Interviewer: The target is the small subunit of 3-isopropylmalate dehydratase: MQKIIEGRALKLGDDIDTDSILPGRYLTLSKAEDLGKHVMEGYDLHYKDKIREGDVLVAGSNFGCGSSREHAPIAIKAAGIQAVVAKSFARIFYRNATNIGLPLVEAPNGPDEIDEEDIVKLNLEEGSMKNMSKDKEYKTTKLPPFMFEILENGGLIDYLNNTEFKE

The starting design is a 64-residue minibinder: QRKLSSEEIRALLEVIMFIIGGPEGDDKERVNRALDLLDRYEKNGNSRYLEEIIEILFEIVRSQ

Here is the predicted structure of the unmutated complex.
């Protein structure tokens, strides 16, 4: 996983819940690829069609609220999204995203000033987001250094399954 | 499979504390217990503490 992420912003609003991200009728799907085909269908039926590999979602407050389902962050990652930036995340969504290796970035300021298709650059180690299209920079939460090890291994679940504790 | 040192286990627990927020008080208590077990392991080398830490980590990951 790169400590610097640069990508095209796709804008979302506040209170994007897990049903908007992945409707409940798809929870029986098991393959990440299948889930990714239906990402954001609860928000906009054709939303997946505009996603390009490497895009960054930029949302307002409380992203990932609602029911706790790892399927939602799996769908986002499988659709080609590199990271999600939001003013805040529902904490259970944050845990589920970390479990499956989707980087999340909290940016209390800045998301409202990013427009659809702006290019954003995230420095995960230093805790910054730069809107490259408007040449403005904002503070974000820094990720703990060991988080990069976890994300590089595909998330906390994969990390723990492939790891033994030393004696 | 890779093995983790005590320092890496501590860093992992700190990441878990970072991601557990809001109303999940039980998970916060689990992380604090795991840190205490890790301190005990570092002092006396009893592998029983590592086994208990591993169980706690999987409980946290699987809780919903």
């Amino acid at each position: 996983m790169q400590k610097i992420i640069e990508g095209r912003a796709l804008k979302l609003g506040d209170d994007i819940d897990t049903d908007s991200i992945l409707p409940g009728r798809y929870l029986t799907l098991s393959k990440a690829e299948d889930l990714g085909k239906h990402v954001m269908e609860g928000y906009d039926l054709h939303y997946k069609d505009k996603i390009r590999e490497g895009d960054v979602l930029v949302a307002g407050s409380n992203f990932g609220c609602g029911s706790s389902r790892e399927h939602a962050p799996i769908a986002i990652k499988a659709a080609g999204i590199q990271a999600v930036v939001a003013k805040s995340f529902a904490r259970i969504f944050y845990r589920n995203a970390t479990n499956i290796g989707l980087p999340l970035v909290e940016a209390p300021n800045g998301p409202d000033e990013i427009d659809e298709e702006d290019i954003v650059k995230l420095n995960l180690e230093e805790g910054s987001m730069k809107n490259m299209s408007k040449d403005k920079e904002y503070k974000t939460t820094k990720l703990p250094p060991f988080m990069f090890e976890i994300l590089e291994n595909g998330g906390l679940i994969d990390y723990l399954n492939n790891t033994e504790f030393k004696e | 499979q890779r093995k983790l040192s005590s320092e890496e286990i501590r860093a992992l627990l700190e990441v878990i504390m970072f991601i557990i927020g809001g109303p999940e008080g039980d998970d916060k208590e689990r992380v604090n217990r795991a840190l205490d077990l890790l301190d005990r392991y570092e002092k006396n080398g009893n592998s029983r503490y590592l086994e208990e830490i591993i169980e706690i980590l999987f409980e946290i990951v699987r809780s919903q």

How does it sit?

Designer: Its short strand pairs with the target's N162, E164 and K166. Helix 1 lies against the target's F146, M147 and I150, helix 2 offers D27 to target R95, and helix 3 covers target L160 and F165. Throughout, numbers up to 64 are binder residues and higher ones are the target's. All structures and outcomes are computed predictions about the interface, not measurements.

Interviewer: The start is our reference. Round one makes A11N, L12K, E24R and L57F. A11 and L12 touch F146, L12 also I150 and Y159, and L57 meets L160 and F165; E24 has no steady partner. What happens to complex formation?

Designer: It is predicted to be strongly disfavoured, with no reliable pose. Putting a charge into L12's hydrophobic site is a plausible cause, though no swap is isolated.

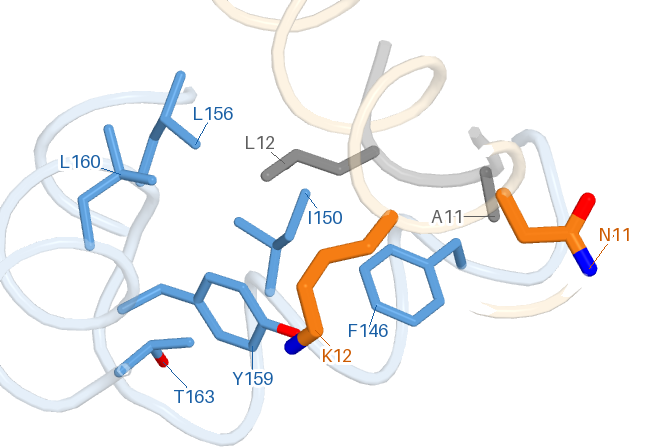
L12K and A11N laid onto the earlier pose near F146, I150 and Y159, with old side chains gray, new ones orange and target residues blue. In every panel, a dashed line is a polar contact in that particular model; the text counts only contacts that most of the models share.

Interviewer: Next, R2I and I54K. Strand residue R2 forms a salt bridge with E149; I54 in helix 3 rests on F165. I claim this binds better. Agree?

Designer: Agreed, predicted binding is far better, and this becomes the reference. I2 keeps the strand pairing and lies against Y159. K54 still touches F165 and hydrogen-bonds to T163's backbone. Either could help: isoleucine suits strands, and lysine combines a greasy stem with a polar tip.

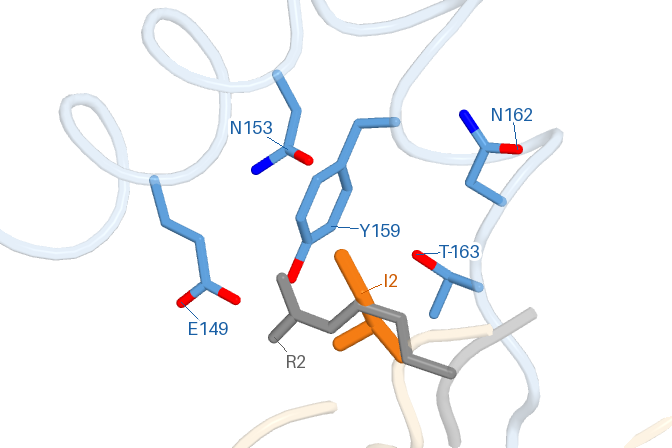
R2I beside E149, Y159 and N162.

Interviewer: In helix 1, S6 has no steady contact, while I19 meets R91, R95, T98 and M147. Does S6N with I19N outperform the reference?

Designer: No, it is predicted to underperform badly. N6 grazes K166, N19 touches only P144, and F18 loses its backbone hydrogen bond to R91. Polar asparagine probably cannot replace isoleucine's packing.

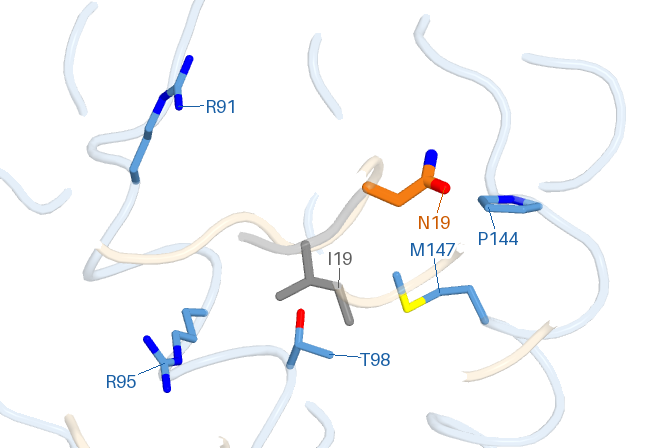
I19N among R95, T98, P144 and M147.

Interviewer: Do A11L and V15T favour or disfavour binding? Both helix 1 residues touch F146, and V15 also reaches P144 and M147.

Designer: They favour predicted binding, and both are carried forward. L11 stays on F146, and T15 on F146 and M147. Leucine may cover the ring better while threonine preserves valine's branched shape, but the credit cannot be divided.

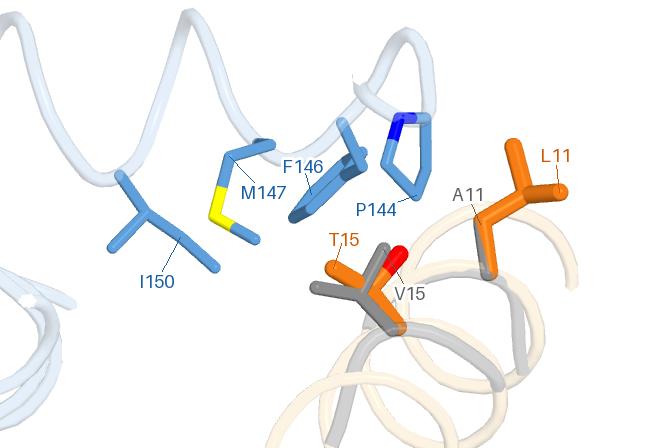
V15T and A11L near P144, F146 and M147.

Interviewer: Predict the effect of I19L and I60V. I19 lies against R95, T98 and M147; I60, in helix 3, hydrogen-bonds to R95 through its backbone.

Designer: Complex formation is predicted to suffer greatly. L19 trades R95 for Y94, and V60 only brushes R95. Both swaps stay hydrophobic, so exact shape seems to matter here.

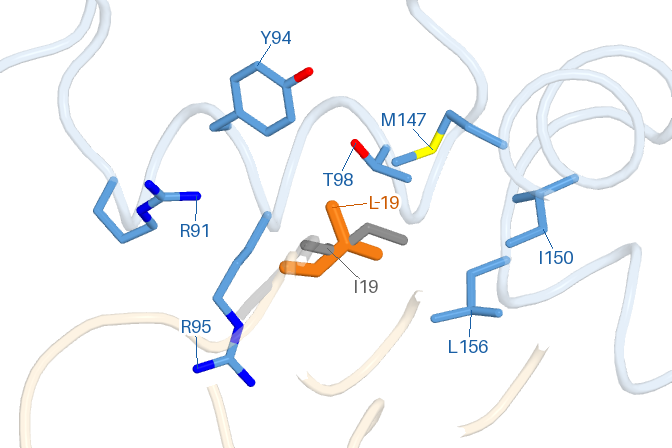
I19L among Y94, R95, T98 and M147.

Interviewer: Now L11A, I20W, G21A and F58M. L11 touches F146, I20 and loop residue G21 graze R91, and F58 in helix 3 meets L160 and N161. A better binder, would you agree?

Designer: I disagree; it is modelled as far worse. W20 reaches R95 and L156, and A21's backbone bonds to R91, but M58 lacks N161 and T15 loses M147. The bulky tryptophan might displace helix 1, though that is uncertain among four swaps.

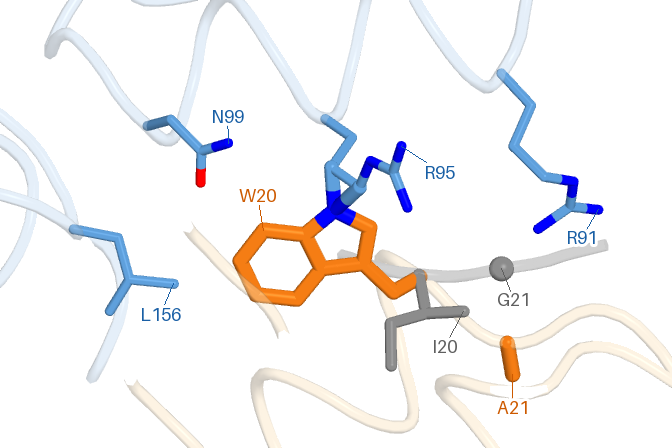
I20W and G21A near R91, R95 and L156.

Interviewer: Is it correct that I16Q with F18Y beats the reference? In helix 1, I16 touches L156, and F18 lies against Y94, P144 and M147.

Designer: No, predicted binding is much weaker. Q16 still meets L156, while Y18 loses Y94. Both swaps bring polar groups to largely hydrophobic surfaces, which probably costs more than it returns.

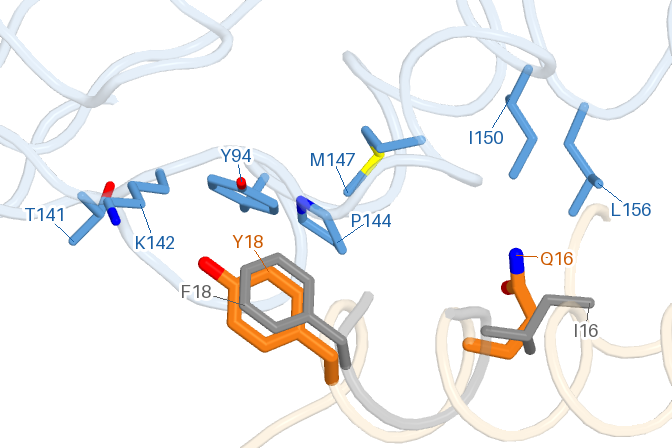
F18Y and I16Q near Y94, P144, M147 and L156.

Interviewer: Comment on L12F with I16A. L12 sits among F146, I150 and Y159, with I16 beside it on L156.

Designer: They heavily disfavour predicted binding, and no dependable pose emerges. There are no contacts to explain it, but phenylalanine may crowd its site while alanine leaves a gap.

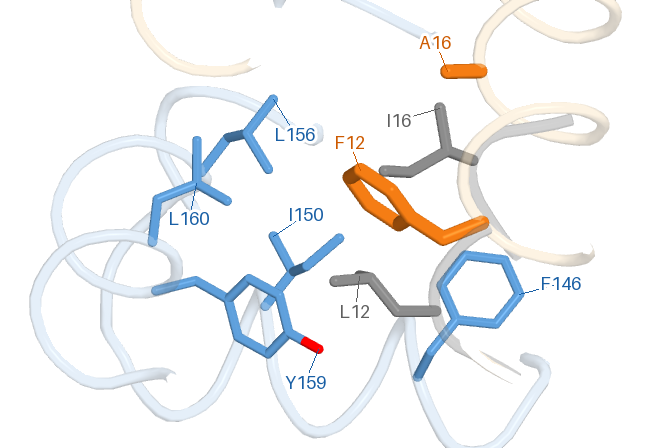
L12F and I16A near F146, I150, L156 and Y159.

Interviewer: What do you expect from E8Q, I16S, K54E and S63L? E8 skims F146 and S63 skims R95; I16 touches L156, and K54 bonds to T163's backbone.

Designer: The complex is predicted to be much less favourable. L63 gains E70 and I157, but S16 hardly reaches L156, and E54 keeps F165 without the hydrogen bond. Glutamate cannot donate to a backbone carbonyl and serine is small and polar, so either could hurt.

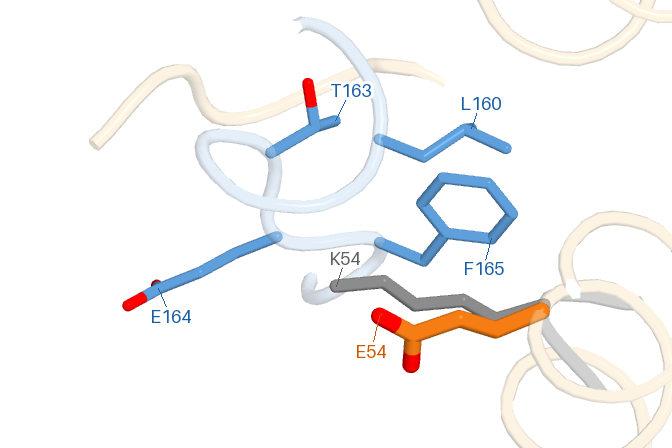
K54E beside L160, T163 and F165.

Interviewer: Take S5N, E8G, Y41F and K43R. S5 brushes K166 and E8 brushes F146. In helix 2, Y41 rests on E167, while K43 has no steady contact. Suppose I say this binds better.

Designer: The prediction agrees, and all four enter the reference. F41 stays on E167, and the other three make little or no contact. Elsewhere, L12 and L57 gain F165, and L50 gains K166. The binder may settle more snugly, but the swapped residues' own contacts don't explain the gain.

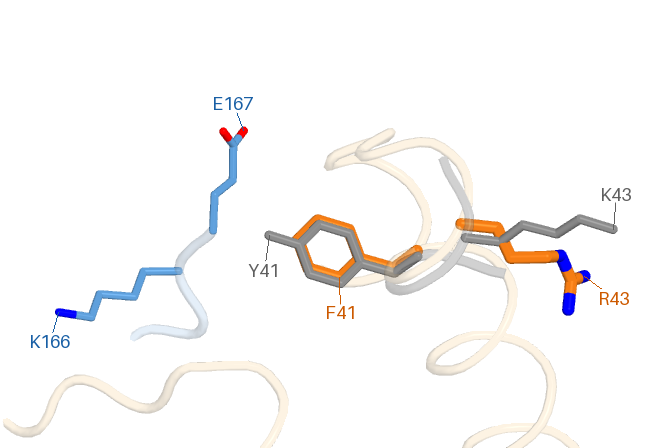
Y41F and K43R with K166 and E167.

Interviewer: Does a variant with K3R, F18W, F41H and F58L do better? Strand residue K3 touches K166; F18 meets T141, P144 and M147; F41 meets E167; F58 meets L160 and N161.

Designer: No, predicted performance is on par, so the reference stands. R3 forms a salt bridge with E164 but sits near positive K166. W18 covers Y94, P144 and M147, H41 hydrogen-bonds to E167, and L58 keeps only L160. Gains and losses may cancel.

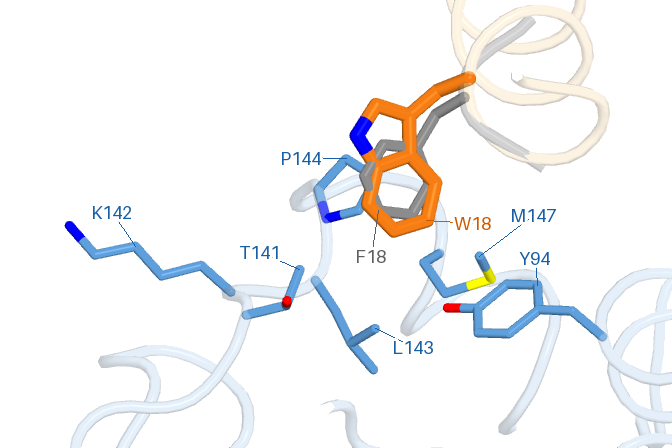
F18W among Y94, T141, P144 and M147.

Interviewer: Does K3R with V61A help or hinder? K3 lies along K166, and V61 in helix 3 touches N99, L156 and I157.

Designer: It greatly hinders predicted binding. R3 sits near K166 without the salt bridge. A61's backbone bonds to N99, but I157 is lost, as is I60's bond to R95. Since K3R was tolerated in the previous combination, shrinking valine is the likelier cause.

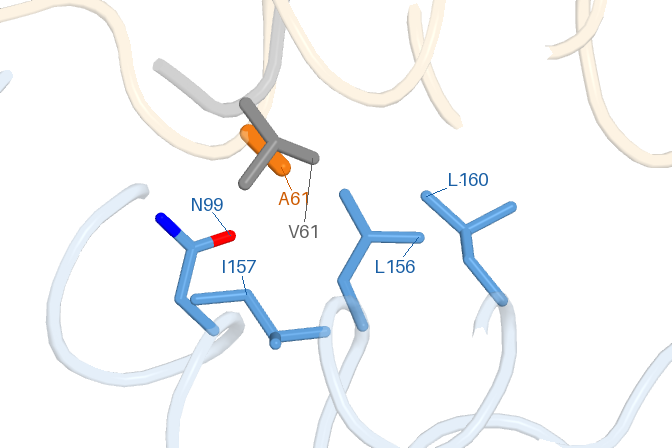
V61A near N99, L156 and I157.

Interviewer: And your prediction for K3R with L11A, where the old residues touch K166 and F146 respectively?

Designer: Complex formation is predicted to be essentially unaffected, and neither is kept. R3's attraction to E164 may offset repulsion from K166. A11 still touches F146, suggesting leucine's bulk is dispensable.

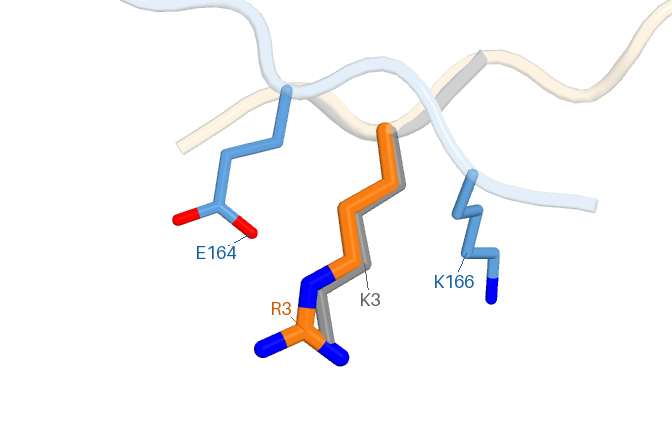
K3R with E164 and K166.

Interviewer: F18 covers T141, P144 and M147; I19 meets R91, R95, T98 and M147. Agree or disagree: F18Y with I19F binds better.

Designer: Disagree; computed binding is far worse. Y18 has no steady contact, and F19 lies on P144 and M147, away from R95 and T98. The larger ring may take over its neighbour's site.

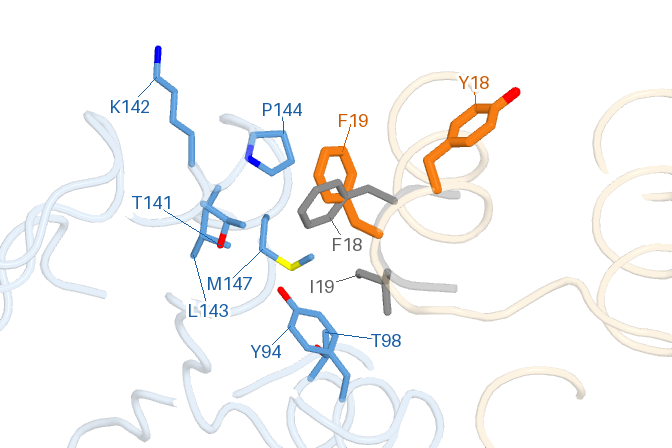
I19F and F18Y near T98, T141, P144 and M147.

Interviewer: Would S6T, I19T, D27N and Q64E outperform the reference? S6 grazes K166. The others all engage R95: I19 by packing, D27 by a salt bridge, terminal Q64 by a hydrogen bond.

Designer: No, the variant is predicted to underperform. T19 shifts to P144 and M147, N27 has no steady partner, and E64 only skims I92. I20 picks up Y94 and R95, apparently too little to replace the lost hold on R95.

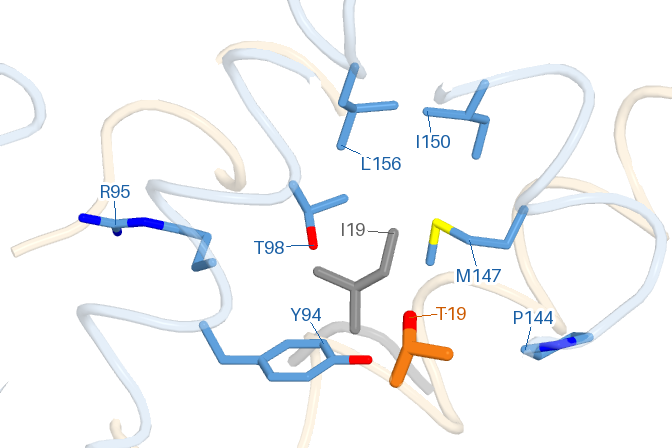
I19T among R95, T98, P144 and M147.

Interviewer: Do L11A and F41H favour binding or disfavour it? L11 rests on F146, and F41 on E167.

Designer: Neither, by prediction, so the reference stays. A11 keeps F146 and H41 hydrogen-bonds to E167, which suggests both positions have some latitude.

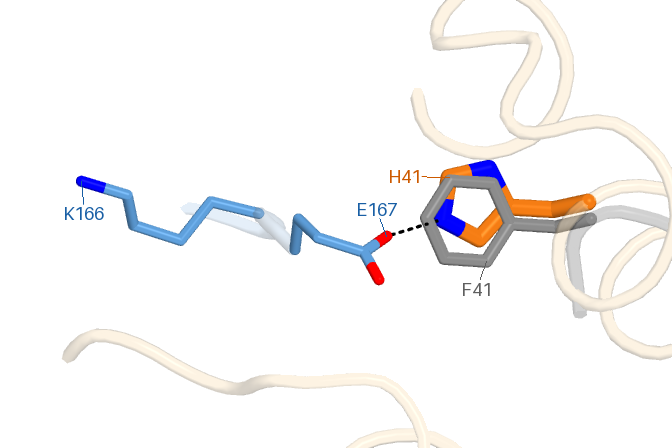
F41H beside K166 and E167.

Interviewer: Which design comes out best overall?

Designer: The one carrying R2I, S5N, E8G, A11L, V15T, Y41F, K43R and I54K. It is predicted to bind far better than the start, with a confidently modelled interface: QIKLNSEGIRLLLETIMFIIGGPEGDDKERVNRALDLLDRFERNGNSRYLEEIKEILFEIVRSQ

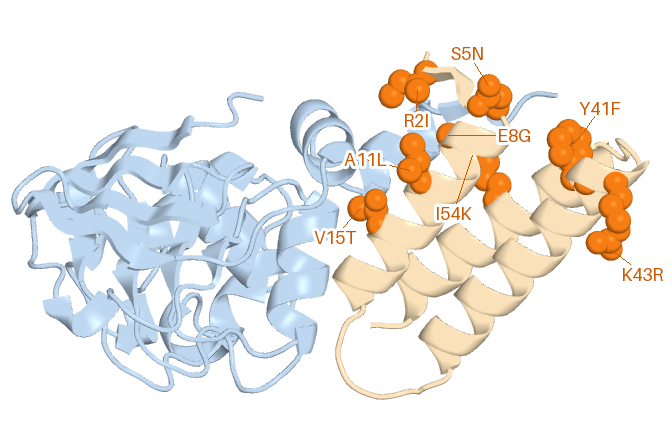
The final complex, with the target pale blue, the binder pale orange and side chains that differ from the start as orange spheres.

Interviewer: So what does this target want from a binder?

Designer: The swaps came in groups, so single-position lessons are inferences. The predictions favour a strand paired with target N162 to K166, with hydrophobic I2 and L4 against Y159. In helix 1 they favour leucine at 12, isoleucine at 16 and 19, and phenylalanine or perhaps tryptophan at 18. In helix 3 they favour lysine at 54 to bond with the target's backbone, leucine at 57 over L160 and F165, and valine at 61 against L156 and I157. D27 and Q64 supply polar partners for target R95.

Binder positions 3, 11 and 41 look tolerant. The predictions argue against lysine or phenylalanine at 12, small or polar residues at 16, tyrosine at 18, glutamate at 54, alanine at 61, and replacing I19, even with leucine.